The binder covered a surface of a Domibacillus spore coat protein made up of an exposed β-strand and the helices and loops around it. The binder itself was an 82-residue miniprotein with a β-sheet and a helix. All structures and effects on binding described here were computed, and none was tested experimentally.

Target sequence: MRHSRNGLLYFLTVLKKQQDQLKGMKTDICSSLLAKLFDADTIPIMLKVDSEYFEAAGSKDNCLFRTKYFRIESIDEEKDTVILSLLQPFDIYNCVTSYFNELSHLERTDTCVTLWIGSINALQCLDIDFMTKKVIIEPKW

Starting binder sequence: GVYTYAATRRDGRETIRVEVEAEGRWAFIVQIIRDADGRVLMRSDTVERYPEPLDRAAVDRIAEAHEAMVREMLAIIRARLQ

Co-folded model of the target and the binder:
């Protein structure tokens, strides 16, 4: 299934579908409680543009931050673009951190960037057990 | 052609695994860390496009680099679990 012929678009599409399947668990029964318990509506990704890890700057609660962590929000195959939301990285003290060795959890934000898929030369998703145990991030609805 | 790499290595009570599947300029890379009971402590999936088509030597270099990254990640996980 993971063949290079379909490349990055295929991988993005698979991840988006997996993300949507997790979100679907919220809609039928006990939706708000299940969303809080799983904290699984987001598959965090990192990516490379021009062979460097892509970083973006955002603002939340009037505080500036930078991040290498993103959530796939939408894919436009016609335009060959992807919209990514920024994930704000926190340490165990709930302070924003730019260092992976301090990273404890990620929080969704409303800040988005749009990237041309052709500019992306690497996509990585990461699942670390201790990062998912600390904080339940409430969905915005 | 398609070039593949897969290896599981023990590091203390944990195991690390790196898989690489390469075809043309594309590499699909999986990193896994498991505890002594087989529970997944970390998994990473990467797809990456390279400037030149990948051969056996390139895949071996990619695998070696990712094994080093996984060992660094294991050290971080161990520090967190203390």

Each design was made from the working design, the best up to that point, and compared with it. All mutations were in the binder.

## Design 1: Arg43Met

Arg43, on the binder's fourth strand, formed a backbone hydrogen bond with target Asp127. With Arg43Met in place, predicted binding was about the same, and the working design stood. Methionine kept the bond, which does not require a particular side chain.

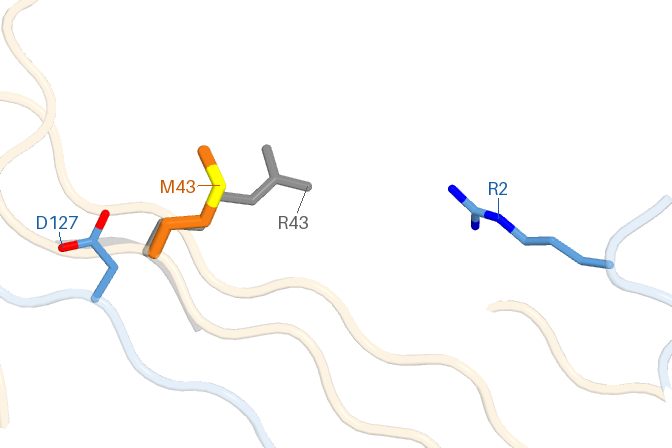
Arg43Met with target Arg2 and Asp127, showing the old side chain in gray, the new in orange and target residues in blue. In every panel, a dashed line is a polar contact in that particular model; the text follows the consensus of the predictions, so the two can differ.

## Design 2: Glu48Gly

Glu48, on the same strand, formed a salt bridge with target Lys48 and rested against Ala122. Following Glu48Gly, the binder was expected to bind less tightly, and the mutation was dropped. Glycine only grazed target Asn121 and Ala122. Besides removing contacts, it may have made the strand too flexible.

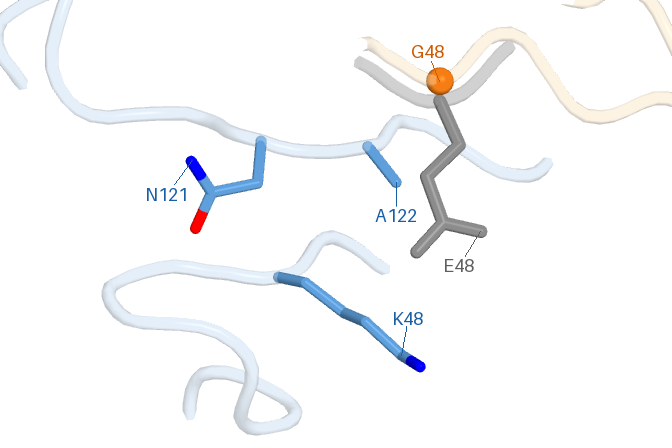
Glu48Gly with target Lys48, Asn121 and Ala122.

## Design 3: Ser44Val

Ser44, midway along that strand, hydrogen-bonded to target Gln124 and the backbone of Cys125. The model indicated greatly impaired binding for Ser44Val, which was discarded. Valine lay against Gln124 without either bond, and binder Met42 lost contact with target Leu126. Although binder Thr46 gained a bond to Gln124, a small polar side chain seemed better suited to position 44.

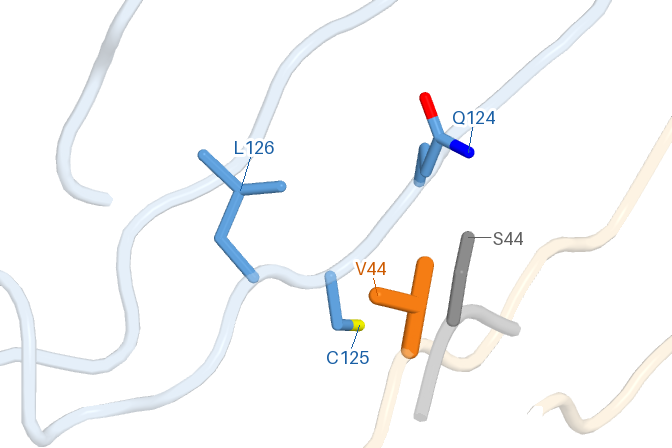
Ser44Val with target Gln124, Cys125 and Leu126.

## Design 4: Met42Ile

Met42, also on the fourth strand, nestled against target Leu126 and Ile128. Met42Ile rendered the binder far less sticky toward the target in the model and was not kept. The binder shifted, isoleucine met target Ile137 instead, and the binder's helix lost contacts with target Phe100 and Asn101. The site probably needed methionine's flexible, unbranched shape as well as its hydrophobicity.

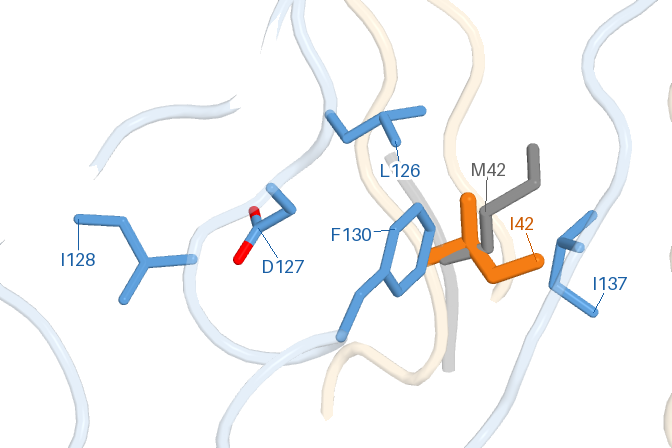
Met42Ile with target Leu126, Ile128 and Ile137.

## Design 5: Trp26Phe

Trp26, on the binder's third strand, touched target Ser4 and Leu8 and hydrogen-bonded to the Ser4 backbone. Predicted engagement of the target by the Trp26Phe variant intensified, and it became the working design.

Phenylalanine settled against target Gly7 and Leu8. Binder Glu21, Asp45 and Val47 gained contacts with target Arg2, Phe11 and Leu8, respectively, while binder Glu48 lost its salt bridge. The smaller ring apparently let the sheet fit this target helix more closely.

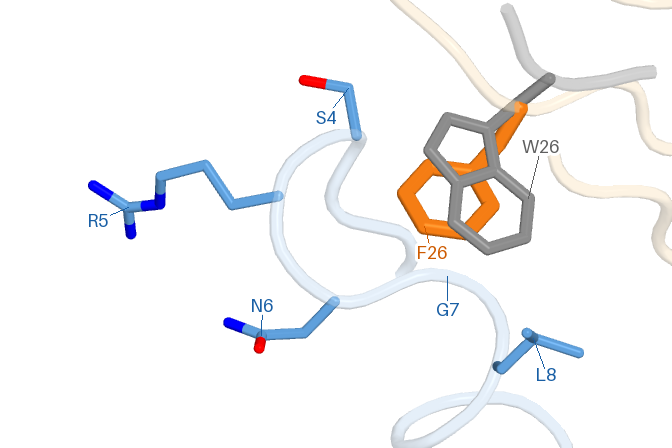
Trp26Phe with target Ser4, Gly7 and Leu8.

## Design 6: Arg80Met

Arg80, on the binder's helix, hydrogen-bonded to the backbone of target Asn101 and Leu103 and leaned on Phe130. The Arg80Met variant was predicted to bind less strongly than the working design and was set aside. Methionine touched target Asn101, Phe130 and Met131, but such packing apparently could not replace arginine's hydrogen bonds.

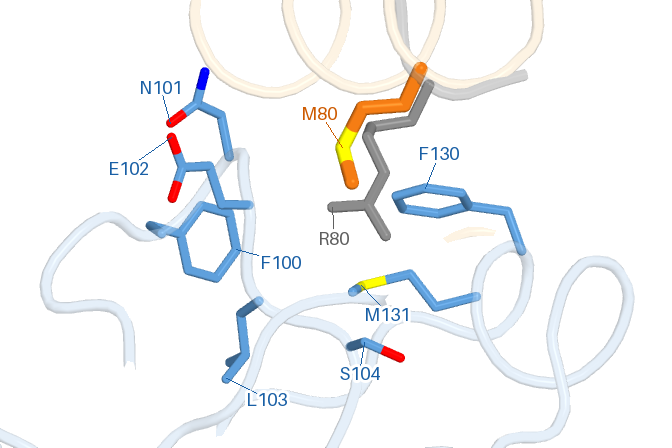
Arg80Met with target Asn101, Leu103, Phe130 and Met131.

## Design 7: Arg80Val

Arg80 again began with its bonds to the target backbone and its contact with Phe130. With Arg80Val in place, modeled binding was much weaker, and arginine was retained. Valine merely brushed target Thr132, Lys133 and Val135. Unlike methionine, it lost Phe130 as well as the bonds, which may explain the larger penalty.

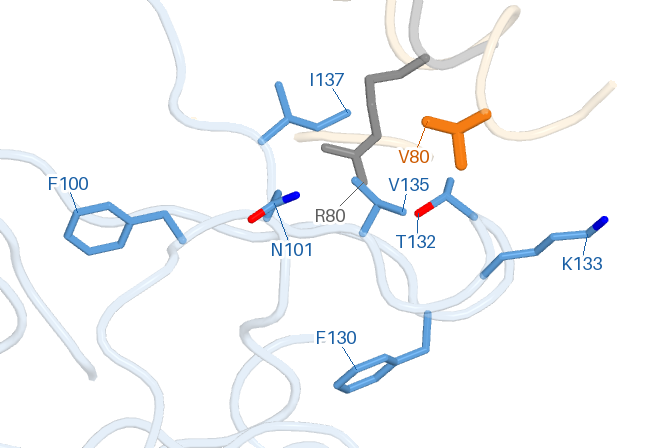
Arg80Val with target Asn101, Phe130, Thr132, Lys133 and Val135.

## Design 8: Met42Arg

Met42 lay against target Leu126 and Ile128. Following Met42Arg, the binder was expected to bind far less tightly, and the mutation was rejected. The complex could not be modeled reliably, so no new contacts could be assigned. A charged group was presumably ill suited to this hydrophobic patch.

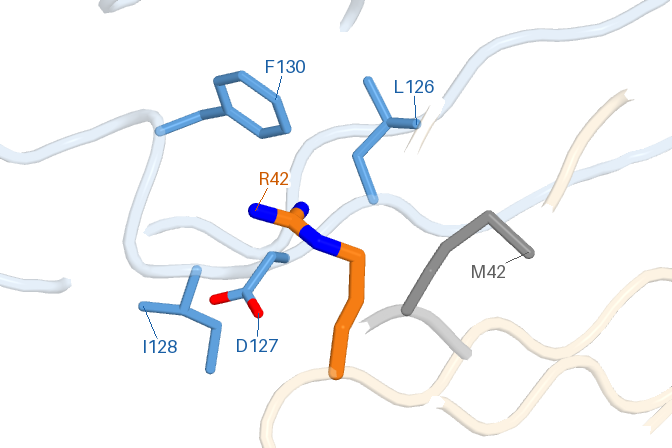
Met42Arg with target Leu126, Ile128 and Phe130.

## Design 9: Glu21Ser

Glu21, on the binder's second strand, formed a salt bridge with target Arg2. The model indicated essentially unaltered binding for Glu21Ser, which was not adopted. Serine made no consistent contact with the target, suggesting that the bridge contributed little.

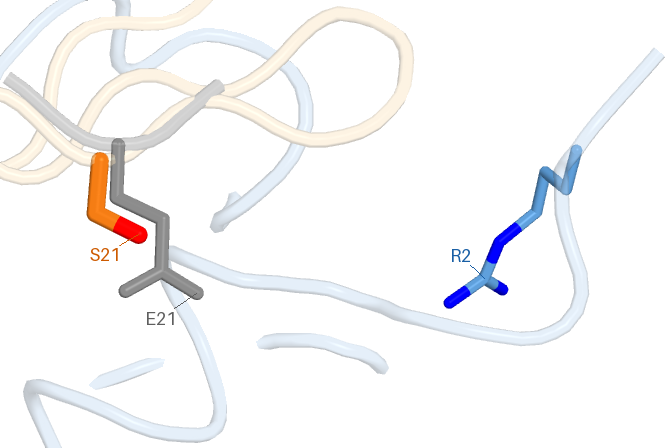
Glu21Ser with target Arg2.

## Design 10: Glu23Arg and Met42Gln

Glu23, on the second strand, had no persistent target contact, whereas Met42 touched target Leu126 and Ile128. Together, Glu23Arg and Met42Gln made the modeled binder much less sticky toward the target, and both were dropped.

The binder moved, with Arg23 reaching target His3 and Ser4 and Gln42 scarcely meeting Ile137 and Pro139. Losing methionine's packing would fit the earlier results at position 42, but the mutations were not tested separately.

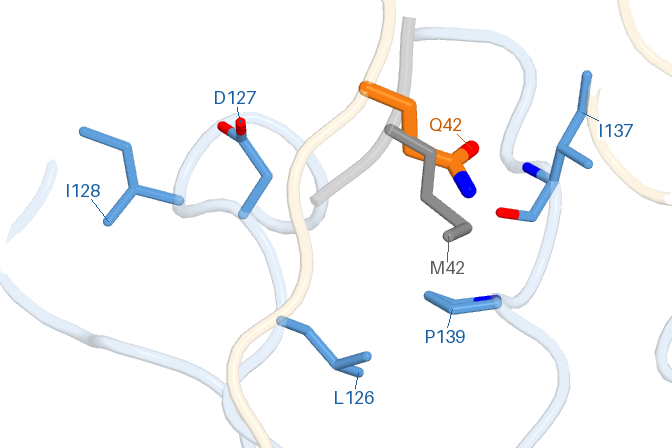
Met42Gln with target Leu126, Ile128, Ile137 and Pro139.

## Design 11: Asp45Glu

Asp45, on the fourth strand, touched target Phe11 and paired with Cys125 through the backbone. Predicted engagement by the Asp45Glu variant persisted largely unchanged, so aspartate stayed. Glutamate lost the Phe11 contact but preserved the backbone bond, probably the more important interaction.

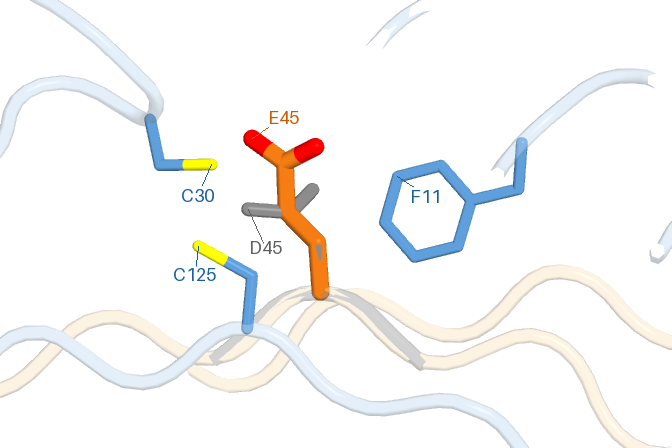
Asp45Glu with target Phe11 and Cys125.

## Design 12: Glu21Asp

Glu21 was paired with target Arg2 by its salt bridge. The Glu21Asp variant was computed to bind less strongly than the working design and was discarded. Aspartate lost the bridge and only skimmed target Ser4. Serine had lost the same bridge without penalty, so the contacts did not explain this result.

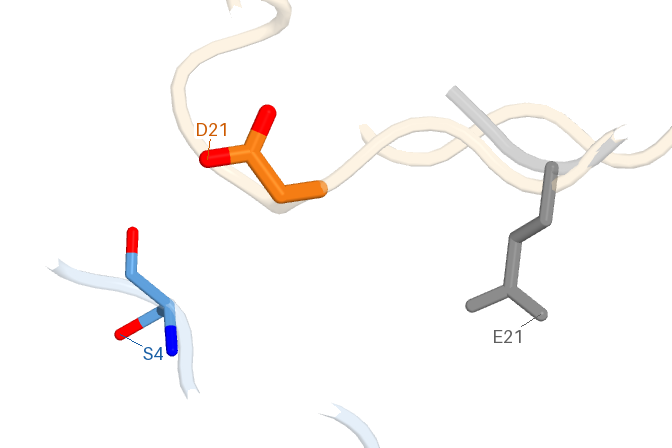
Glu21Asp with target Ser4, the old binder being overlaid on the new pose.

## Design 13: Met73Tyr and Arg80Met

On the binder's helix, Met73 contacted target Phe100 and Ile128, while Arg80 held the Asn101 and Leu103 backbone and touched Phe130. With Met73Tyr and Arg80Met in place, predicted binding was weaker, and neither was kept. Tyr73 only grazed target Gln124, as Met80 did Asn101. Arg80Met had been unfavorable alone, so tyrosine's own effect remained uncertain.

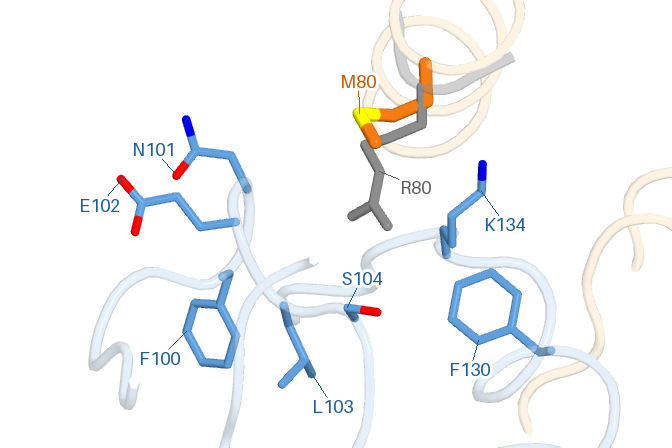
Arg80Met with target Asn101, Leu103 and Phe130.

## Design 14: Arg80Ile

Arg80 linked the binder's helix to target Asn101, Leu103 and Phe130. Following Arg80Ile, much looser binding was predicted, and the working design stood. Isoleucine met target Ile137 instead, and binder Met73 exchanged target Phe100 for Pro139. Like valine, this shorter, branched residue seemed unable to hold the helix in place.

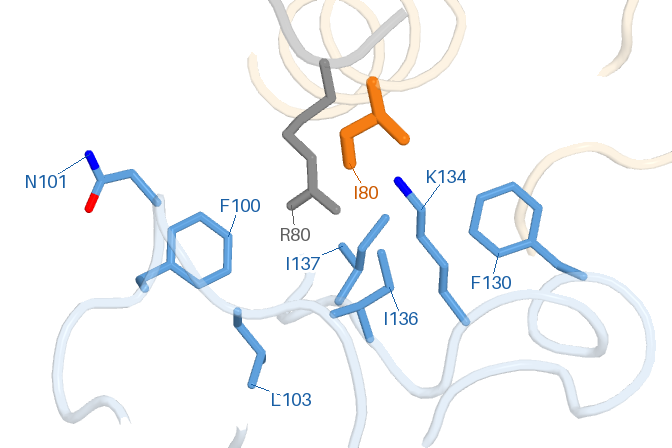
Arg80Ile with target Asn101, Leu103, Phe130 and Ile137.

## Design 15: Thr46Ile and Met69Glu

Thr46, on the fourth strand, rested against target Gln124, while Met69, on the helix, had no lasting target contact. The model indicated improved binding for Thr46Ile with Met69Glu, and both entered the working design.

Ile46 still lay against Gln124, and Glu69 lightly touched target Tyr53. Isoleucine may have stabilized the strand, or glutamate may have suited an exposed position, but the contacts offered no clear explanation and neither mutation could be credited alone.

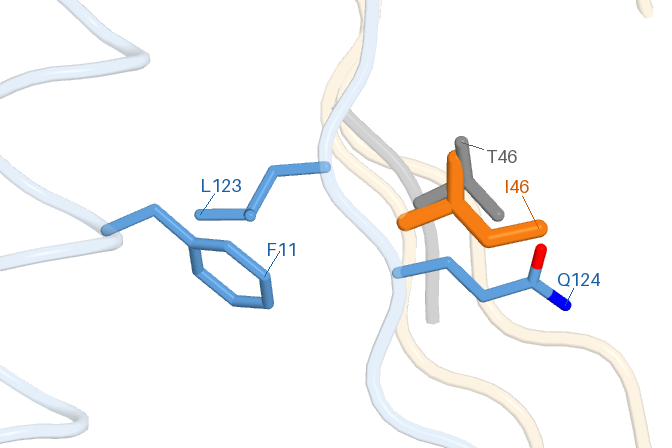
Thr46Ile with target Phe11, Leu123 and Gln124.

## Design 16: Phe28Leu and Arg43Pro

Phe28, on the third strand, contacted target Arg2, Gly7 and Tyr10, and Arg43 paired with the Asp127 backbone. Phe28Leu and Arg43Pro left the binder far less sticky toward the target in the prediction, and both were rejected.

No dependable binding arrangement emerged. Proline lacks a backbone amide hydrogen and could have disrupted strand pairing, which methionine had preserved, although the loss of the aromatic ring may also have contributed.

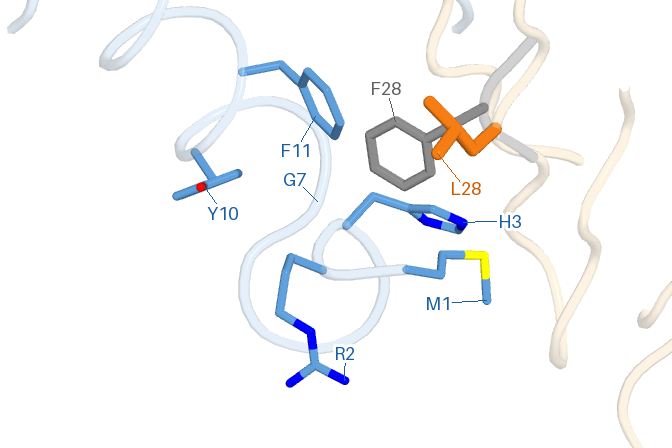
Phe28Leu with target Arg2, Gly7 and Tyr10.

## Design 17: Ile77Lys

Ile77, on the binder's helix, sat against target Ile128. Predicted engagement by the Ile77Lys variant waned sharply, and isoleucine was retained. Lysine touched target Phe130 and hydrogen-bonded to its backbone, but binder Met42 lost target Leu126 and Ile128, and binder Leu41 lost its backbone bond to Asp129. The charge probably disturbed the hydrophobic cluster and the adjoining strand pairing.

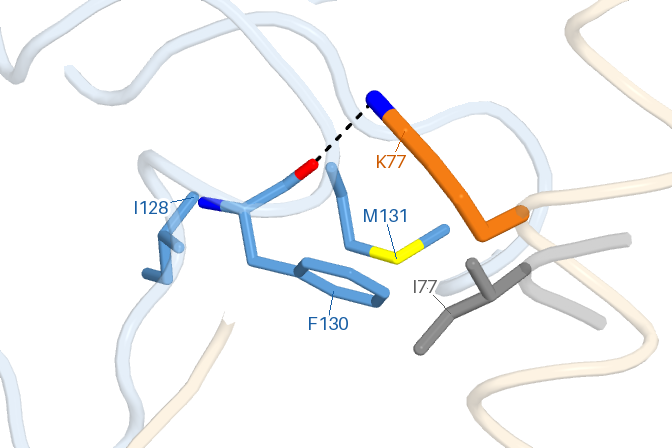
Ile77Lys with target Ile128, Phe130 and Met131.

## What the predictions favored

The best design overall was design 15, carrying Trp26Phe, Thr46Ile and Met69Glu. Its interface was modeled with confidence, and its predicted binding was far stronger than that of the starting binder.

Final binder sequence: GVYTYAATRRDGRETIRVEVEAEGRFAFIVQIIRDADGRVLMRSDIVERYPEPLDRAAVDRIAEAHEAEVREMLAIIRARLQ

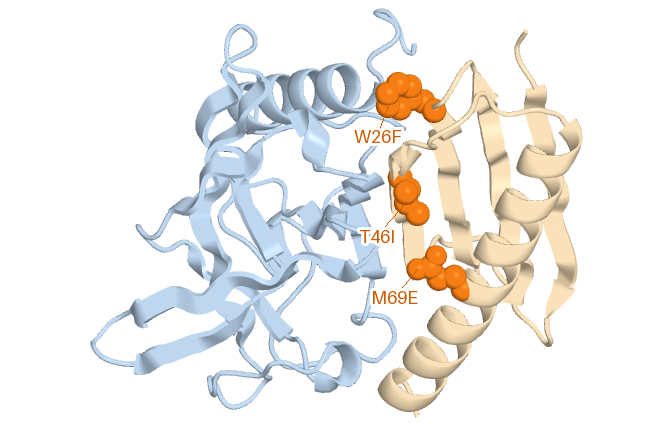
The final complex, with the target in pale blue, the binder in pale orange and side chains differing from the start as orange spheres.

The predictions favored a binder strand pairing through Leu41, Arg43, Asp45, Val47 and Arg49 with the target strand from Asn121 to Asp129. Methionine at binder position 43 and glutamate at 45 were tolerated, and small, polar Ser44 suited target Gln124. Ile46 and Glu69 were supported only as a pair.

On one side of this strand, the models favored flexible, hydrophobic Met42 against target Leu126 and Ile128, nonpolar Ile77 against Ile128, and Arg80 bonded to the backbone of target Asn101 and Leu103. Binder Met73 and Ile76 covered target Phe100. On the other side, phenylalanine was preferred to tryptophan at binder position 26, beside target Gly7 and Leu8, with binder Phe28 against target Tyr10.

The binder's salt bridge to target Arg2 appeared dispensable, although aspartate at position 21 was unfavorable. The predictions also argued against branching or charge at 42, valine at 44, lysine at 77, hydrophobic replacements at 80, and glycine or probably proline within the pairing strand.